# Side-chain changes in a minibinder against pyroglutamyl-peptidase 1

The target was pyroglutamyl-peptidase 1 from Chironomidae.

Target sequence: MESKNRIIVTGYDVFEGHERKNASWEAVNILPKEIKIDDKKFKIKKLKVEVKYAAVDKIVEEIWKKDPYLVVHVGVHGYASKIKIEKCAINEFPMRDYASKTLNNPVLCLENAGKCDILHTKIDVDTITKYLNENHRNMYESSCDVGKYLCGYIYLKSLDKNPTKTLFIHVPCIDKPFNTKDTSAAIYKIIEQCLITPLLE

Starting binder sequence: SEFLRLIAEAESSEEILELVRQYPDEAIEVLTEYRLNNGGSEDEEAGEAAFRIMKAIDKRDRGQASDMMQSPEFIREFIRELAAE

Structure prediction before any mutation:
Amino acid sequence: MESKNRIIVTGYDVFEGHERKNASWEAVNILPKEIKIDDKKFKIKKLKVEVKYAAVDKIVEEIWKKDPYLVVHVGVHGYASKIKIEKCAINEFPMRDYASKTLNNPVLCLENAGKCDILHTKIDVDTITKYLNENHRNMYESSCDVGKYLCGYIYLKSLDKNPTKTLFIHVPCIDKPFNTKDTSAAIYKIIEQCLITPLLE
Amino acid sequence: SEFLRLIAEAESSEEILELVRQYPDEAIEVLTEYRLNNGGSEDEEAGEAAFRIMKAIDKRDRGQASDMMQSPEFIREFIRELAAE
């Protein structure tokens, strides 16, 4: 039973708002509102996330209460030259957020996975990466290097909610080398493949 | 600046990290400007320094480069913690 036809895509907010841009939000914000695969139509809902542990905790709970079909979190990578499709998140978060908050314990005791070391998506990242490099553009790479701060934090929290429906994409900085349209198109192509590629066992 | 020259002349990631430890305020300034300009800089020397610093940090503690691009305050916190080690 498909009780939801919603795809949630998040990007990160900028600091100071309108003076600077965040490549992840800029690309997410211009995604089409819908995606059609065969006879199925999915709505893409775009959410902007603040760079705070508390904001991530709140938005992850709100997202997953809605029972989405797919959740894709997008963040910027400072020097990547390819779109990085992340396979895992490590459970260790020692850093203070910009509200001067640290976690009580840098290792989370997760609702479903407990005190794990690492969680992996069940989405077949390697197959998707290979397919897109061969059939779209050679601009993608698989990665298990999402980091130990807010990008890793949101990924781990959503993976704990449902690893069969959760993915993280790191995107390069704008025009280094891809413009926003190309980055957004790459995210869209990854989403298409998530909808049709069999999950890992 | 002298910091930018030292970073450009560094021969290893360890040397770059040690320069960051010695000059944390300069590293913060360079990385913050890089972030605010979408990962670039009109000053090529400063942009290259930022790139080299981020690569060295990522080599030490994988994934931190993406987290630094999330906010200028994160850059400051991370660099100050690195320098305090």
């Amino acid at each position: 039973m498909e009780s939801k036809n919603r795809i949630i895509v998040t990007g990160y907010d900028v600091f100071e708002g309108h003076e600077r841009k965040n490549a992840s939000w800029e690309a997410v914000n211009i995604l089409p509102k819908e995606i059609k695969i065969d006879d199925k139509k999915f709505k893409i809902k775009k959410l902007k996330v603040e760079v705070k542990y508390a904001a991530v905790d709140k938005i992850v709970e709100e997202i997953w209460k809605k029972d989405p079909y797919l959740v894709v979190h997008v963040g910027v990578h400072g020097y990547a030259s390819k779109i990085k499709i992340e396979k895992c998140a490590i459970n260790e978060f020692p850093m203070r957020d910009y509200a001067s908050k640290t976690l009580n314990n840098p290792v989370l005791c997760l609702e479903n996975a407990g005190k794990c070391d690492i969680l992996h998506t069940k989405i077949d990242v390697d197959t998707i990466t290979k397919y897109l490099n061969e059939n779209h553009r050679n601009m993608y790479e698989s990665s298990c290097d999402v980091g130990k701060y807010l990008c890793g934090y949101i990924y781990l929290k959503s993976l704990d909610k449902n690893p069969t429906k959760t993915l993280f994409i790191h995107v390069p900085c704008i025009d280094k080398p891809f413009n926003t349209k190309d980055t957004s198109a790459a995210i869209y192509k990854i989403i298409e493949q998530c909808l049709i590629t069999p999950l890992l066992e | 600046s002298e910091f930018l020259r030292l970073i450009a002349e560094a021969e290893s990631s360890e040397e770059i990290l040690e320069l960051v430890r010695q000059y944390p305020d300069e590293a913060i300034e360079v990385l913050t400007e890089y972030r605010l300009n979408n990962g670039g800089s009109e000053d090529e020397e400063a942009g290259e320094a930022a790139f080299r610093i981020m690569k060295a940090i990522d080599k030490r503690d994988r994934g931190q480069a993406s987290d630094m691009m999330q906010s200028p305050e994160f850059i400051r916190e991370f660099i100050r913690e690195l320098a305090a080690e």

All structures and binding outcomes described here were computed, and none was measured.

## Helices 5 and 6 and the edge of helix 3

Trial 1 made two changes to the starting binder, A65→S in helix 5 and E77→Q in helix 6. A65 had rested against target Y79, and E77 had formed a salt bridge with target R96. The pair was predicted to be advantageous and became the parent for further changes. S65 only grazed target H77 and Y79, while Q77 lay against target M95 and R96 and hydrogen-bonded to the R96 backbone. Binder Q70 also gained a bond to the backbone of target V76. These bonds may have offset the lost salt bridge, although neither change was isolated.

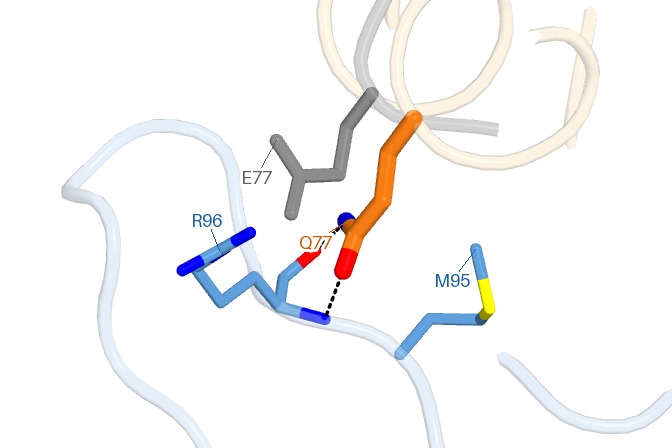
E77→Q beside target M95 and R96, with the old side chain in gray, the new one in orange and target residues in blue. Throughout, dashed lines are the polar contacts of just the one model drawn; a bond that most other predictions lack is treated as absent in the text.

Trial 2 combined N37→E in helix 3 with P72→W in helix 6. N37 had brushed target R20, and P72 had sat against target F15. The combination was predicted to be severely damaging, and the parent was kept. No reliable bound arrangement emerged. Tryptophan may have been too bulky for the proline's place, but the glutamate could also have contributed.

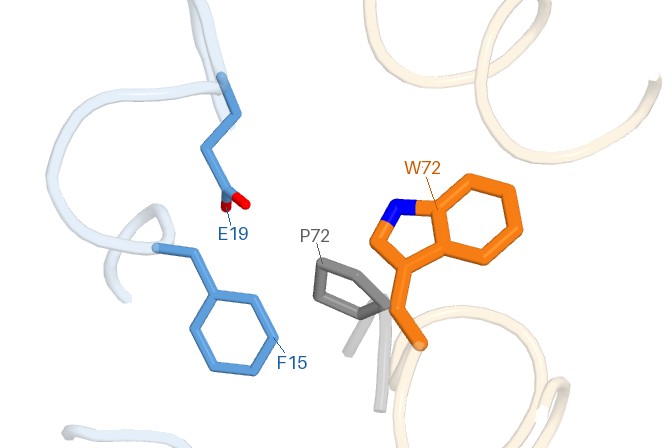
P72→W near target F15 and E19, with the variant laid onto the parent's pose.

Trial 3 introduced R35→L in helix 3 and D67→Q in helix 5. R35 had made slight contact with target F15, whereas D67 had hydrogen-bonded to the backbone of target K148 and Y149. These changes were predicted to be very harmful and were dropped. The binder could not be placed with confidence. A short carboxylate suits a run of backbone NH groups, and the longer, neutral glutamine may have fitted this loop poorly.

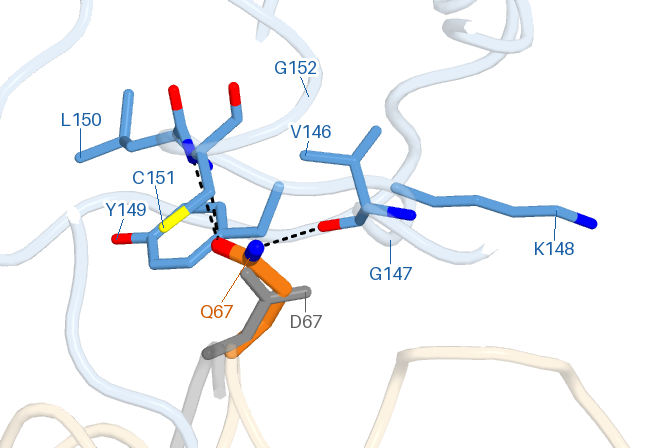
D67→Q beside the target segment from V146 to G152.

Trial 4 made the single change L36→A in helix 3, where leucine had leaned on target H18. Predicted to be strongly advantageous, it entered the parent. A36 only skimmed target R20. Elsewhere, binder Y34 settled against target G78, and binder S66 exchanged contacts with target H77 and H170 for a hydrogen bond to the backbone of target V146. Removing bulk at this edge probably let the binder seat differently.

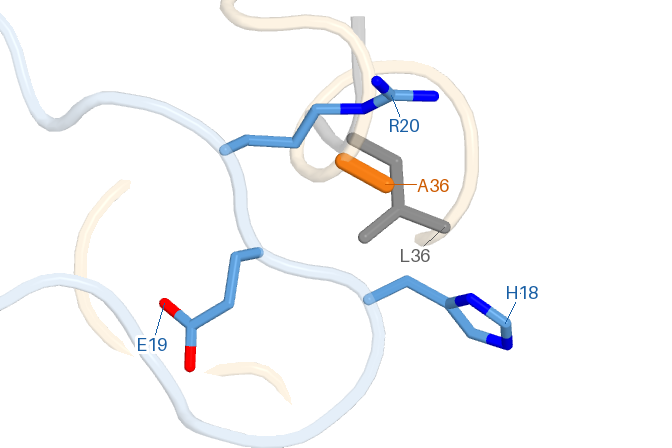
L36→A beside target H18, E19 and R20.

## Contacts around target Y79 and M95

Trial 5 tested the reversion S65→A, at a serine that lightly touched target Y79. This was predicted to be harmful, so serine stayed. Alanine restored closer contact with target Y79, but binder Q64 left target K148, and binder S66 and D67 lost bonds to the backbone of target V146 and L150, respectively. D67 gained one to target K148. The cost in this parent seemed to lie in the rearranged neighbors.

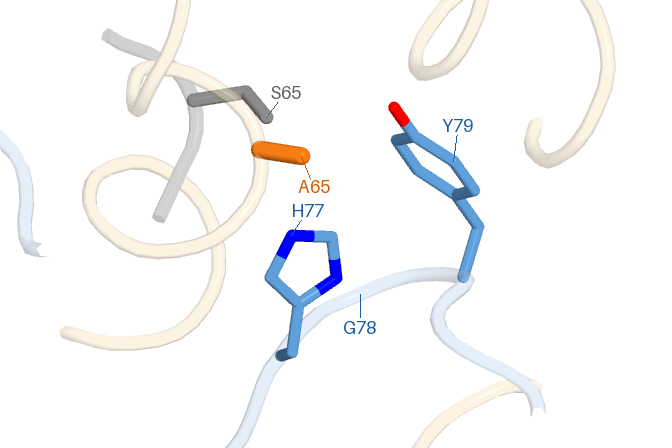
S65→A next to target H77, G78 and Y79.

Trial 6 brought together N37→W, Q77→I and F78→L. N37 had been at the fringe of target R20, while Q77 and F78 in helix 6 had both rested on target M95. The set was predicted to be highly damaging and was not retained. W37 and L78 found no lasting partner, and I77 merely grazed target R96. Loss of cover over the hydrophobic methionine was a plausible cause, although binder Y34, Q64 and S66 also lost contacts.

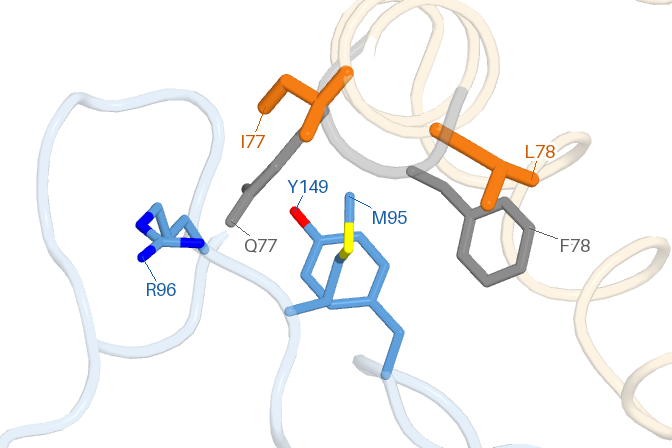
Q77→I and F78→L near target M95, R96 and Y149.

Trial 7 comprised N38→Y in the loop after helix 3, M54→Q in helix 4 and E81→Y in helix 6. N38 had lightly contacted target K21, A23, C173 and I174, M54 had lain against target G78 and Y79, and E81 against target M95. Together they were predicted to be very harmful, and none was kept. The model gave no dependable complex. Either tyrosine might have crowded the interface, or glutamine might have been too polar for the methionine's site.

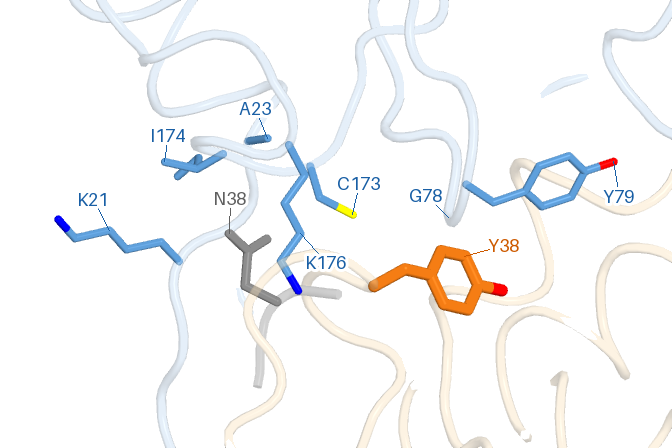
N38→Y near target K21, A23, C173 and I174, with the variant laid onto the parent's pose.

Trial 8 paired N37→D with D58→Q in helix 4. N37 had only brushed target R20, while D58 had both contacted and hydrogen-bonded to target Y79. The pair was predicted to be strongly damaging, leaving the parent unchanged. D37 formed a salt bridge with target R20, and Q58 stayed against target Y79 but bonded to target D145 instead. The new polar contacts apparently did not compensate for losing the tyrosine hydrogen bond and contacts made by binder Y34, Q64 and S66.

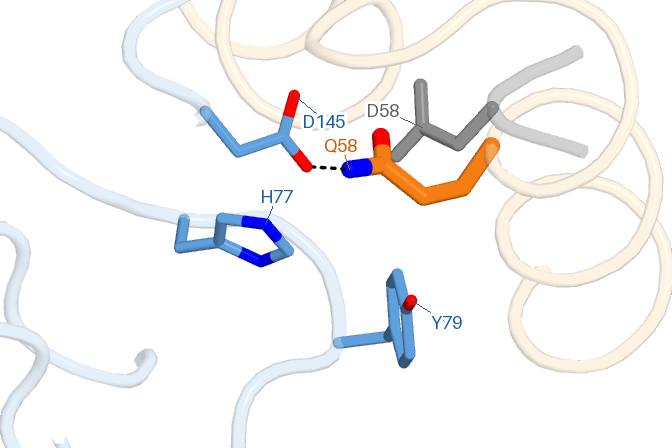
D58→Q among target H77, Y79 and D145.

Trial 9 combined Q64→T, S65→A and E81→D. Q64 had lain against target K148, S65 had grazed target Y79, and E81 had contacted target M95. The set was predicted to be highly advantageous and became the new parent. T64 made no persistent contact, and D81 scarcely reached target M95. A65, however, nestled against target H77 and Y79 and formed a backbone-to-backbone hydrogen bond with target G78, while binder S66 bonded to target H170. Because S65→A alone had been unfavorable in the same parent, the gain probably depended on one or both of the other changes. Shortening residue 64 may have let helix 5 sit closer.

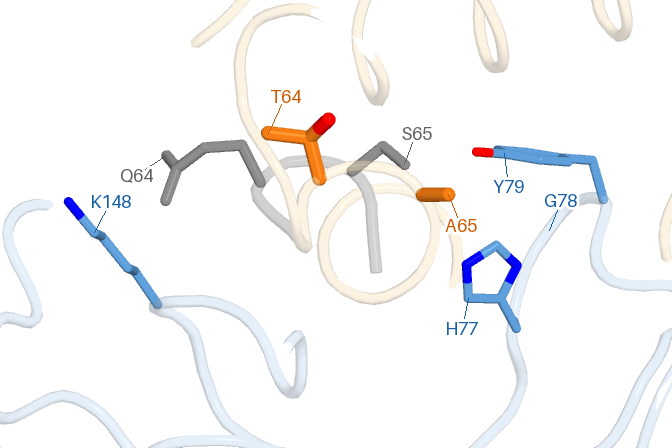
S65→A and Q64→T near target H77, G78, Y79 and K148.

## Helices 4 and 5 against the target's central loops

Trial 10 made the changes A36→Q, D58→I and D67→Y. A36 had skimmed target H18 to R20, D58 had hydrogen-bonded to target Y79, and D67 had bonded to the backbone of target K148 and Y149. The variant was predicted to be severely harmful and was set aside. Its position on the target was uncertain. Replacing both aspartates removed compact hydrogen-bond acceptors, and glutamine returned bulk to position 36, so several explanations were possible.

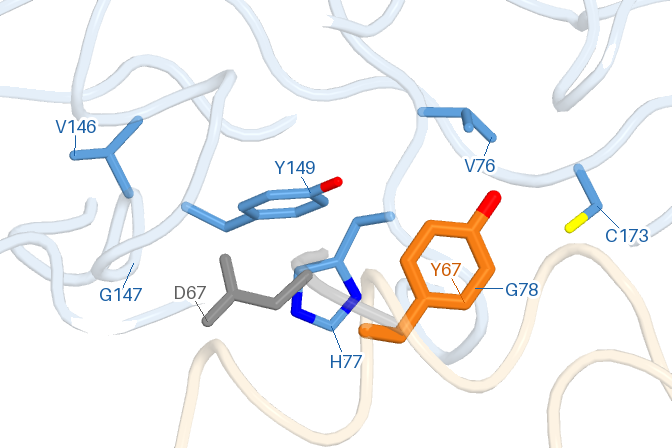
D67→Y among target V76 to G78, V146, G147, Y149 and C173.

Trial 11 introduced K55→F, S66→Y and Q77→L. K55 had flanked target Y79, S66 had hydrogen-bonded to target H170, and Q77 had bonded to the backbone of target R96. These changes were predicted to be very damaging and were discarded. No trustworthy binding mode was found. Tyrosine may have overfilled the serine's site, and leucine could not have made the glutamine's side-chain hydrogen bond.

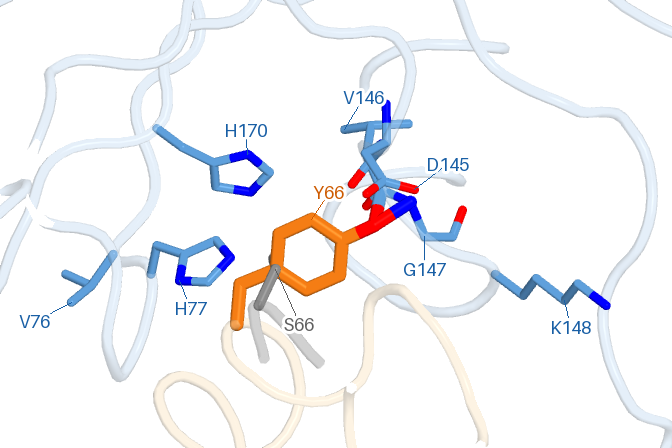
S66→Y among target V76, H77, D145 to K148 and H170.

Trial 12 paired A36→S with A65→V. A36 had lightly touched target H18 to R20, while A65 had sat against target H77 and Y79, its backbone bonded to that of target G78. The pair was predicted to be strongly harmful, and both alanines stayed. S36 kept the same faint contacts. V65 still met target H77 and Y79 but lost the backbone bond, suggesting that its branched side chain held the two main chains apart. The serine's share remained unknown.

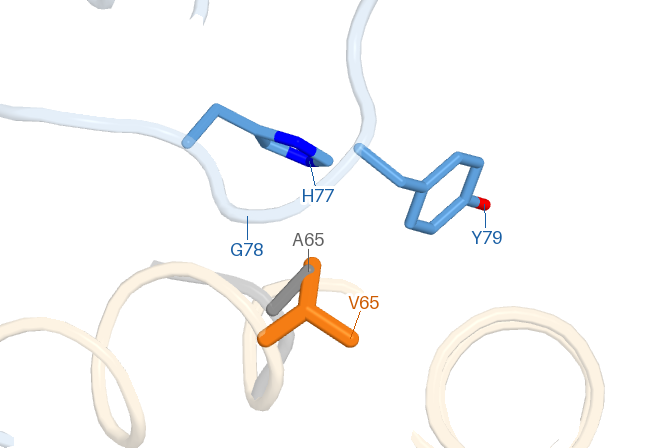
A65→V next to target H77, G78 and Y79.

Trial 13 involved Y34→K, D58→T and D81→N. Y34 had hydrogen-bonded to the backbone of target G78, D58 had bonded to target Y79, and D81 had grazed target M95. The trio was predicted to be highly damaging and was not carried forward. K34 and N81 preserved the earlier contacts, but T58 touched target Y79 without bonding to it. Binder G39 also lost its backbone bond to target K176. As in trial 8, the missing tyrosine hydrogen bond was a possible cause.

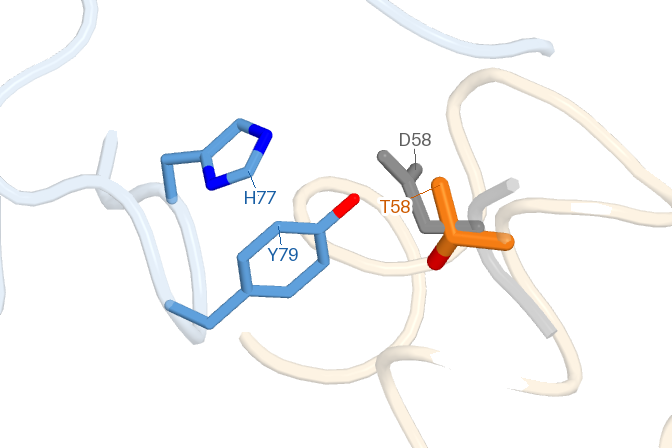
D58→T beside target H77 and Y79.

Trial 14 combined R35→Y with S66→I. In this parent, R35 had formed a salt bridge with target E19, and S66 a hydrogen bond with target H170. The combination was predicted to be very harmful, so the parent stood. Y35 lay against target F15, and I66 against target H77 and H170. Binder A65 lost touch with target H77, and binder Q70 with target L150. Nonpolar contact seemed a poor substitute for the polar interactions, and isoleucine may have displaced helix 5.

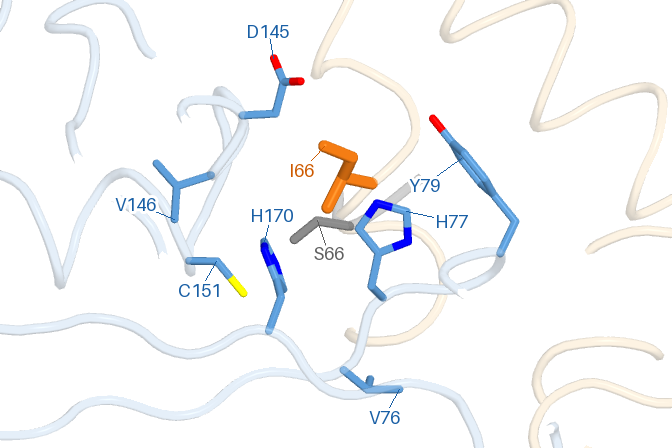
S66→I near target V76, H77, Y79, D145 and H170.

## Helix 6 along target M95, R96 and Y149

Trial 15 tested Y34→W with F74→S. Y34 had bonded to the backbone of target G78, and F74 had rested against target M95 and Y149. The changes were predicted to be severely damaging and were left out. W34 kept the hydrogen bond, but S74 only brushed target V51, Y98 and Y149. The binder shifted, and its A65 lost contact with target H77, G78 and Y79. Removing the phenyl ring may have unseated helix 6, though the larger tryptophan could also have driven the shift.

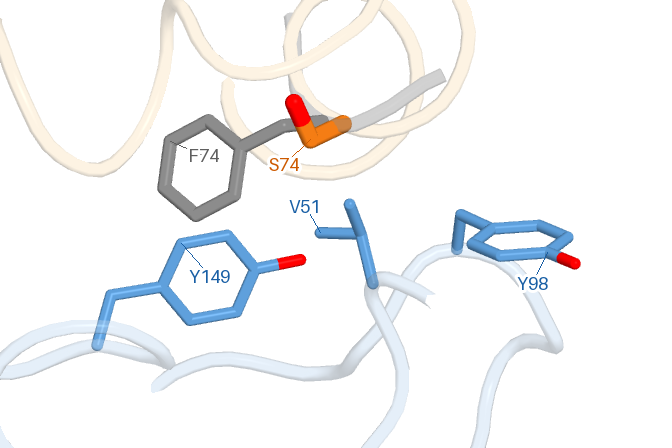
F74→S near target V51, Y98 and Y149, with the parent laid onto the new pose.

Trial 16 made three adjacent changes, P72→R, E73→K and F74→I. P72 had contacted target F15, E73 had formed a salt bridge with target R96, and F74 had spanned target M95 and Y149. The set was predicted to be strongly harmful and was rejected. R72 only grazed target H18, K73 lay against target Y98 and hydrogen-bonded to target S100, and I74 retained only target Y149. Binder Q77 also left target M95 and R96. Charge reversal beside the arginine and reduced hydrophobic cover probably loosened helix 6.

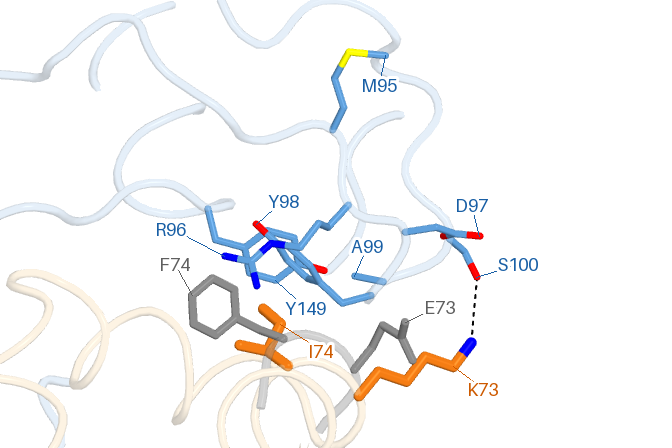
E73→K and F74→I beside target M95 to S100 and Y149.

## The resulting interface

The best design came from trial 9 and carried L36→A, Q64→T, E77→Q and E81→D, with position 65 back at alanine. These changes were together predicted to be highly advantageous relative to the start, and the interface was modelled with confidence.

Final binder sequence: SEFLRLIAEAESSEEILELVRQYPDEAIEVLTEYRANNGGSEDEEAGEAAFRIMKAIDKRDRGTASDMMQSPEFIRQFIRDLAAE

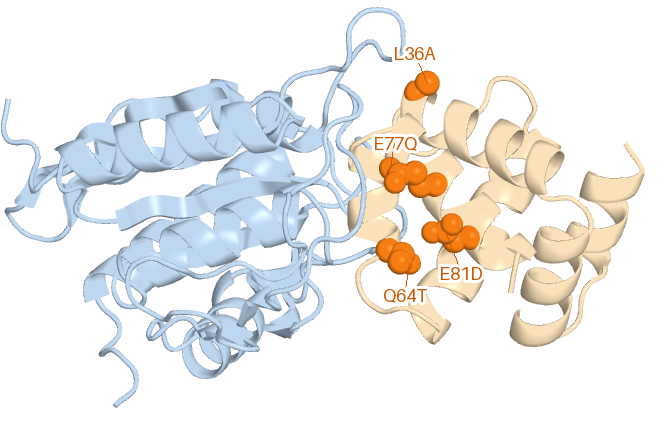
The final complex, with the target in pale blue, the binder in pale orange and side chains that differ from the start as orange spheres.

The predictions favored small side chains at the center of the interface. Binder A65 lay close to target H77, G78 and Y79, supported by T64, D81 or both. Binder S66 bonded to target H170, and binder D67 and Q70 engaged the backbone of target K148 to C151. Target Y79 was surrounded by binder F51, M54, K55 and D58, with the aspartate supplying a hydrogen bond.

On helix 6, the favored design placed P72 against target F15, an aromatic residue at 74 across target M95 and Y149, and an acid at 73 and glutamine at 77 beside target R96. On helix 3, it had alanine at 36, Y34 bonded to target G78, and R35 paired with target E19.

The predictions argued against leucine at binder position 36, bulky or branched residues at 65 to 67, and replacing D58 or F74. Apart from position 36, these cautions came from combined changes, so they were less certain for any single residue.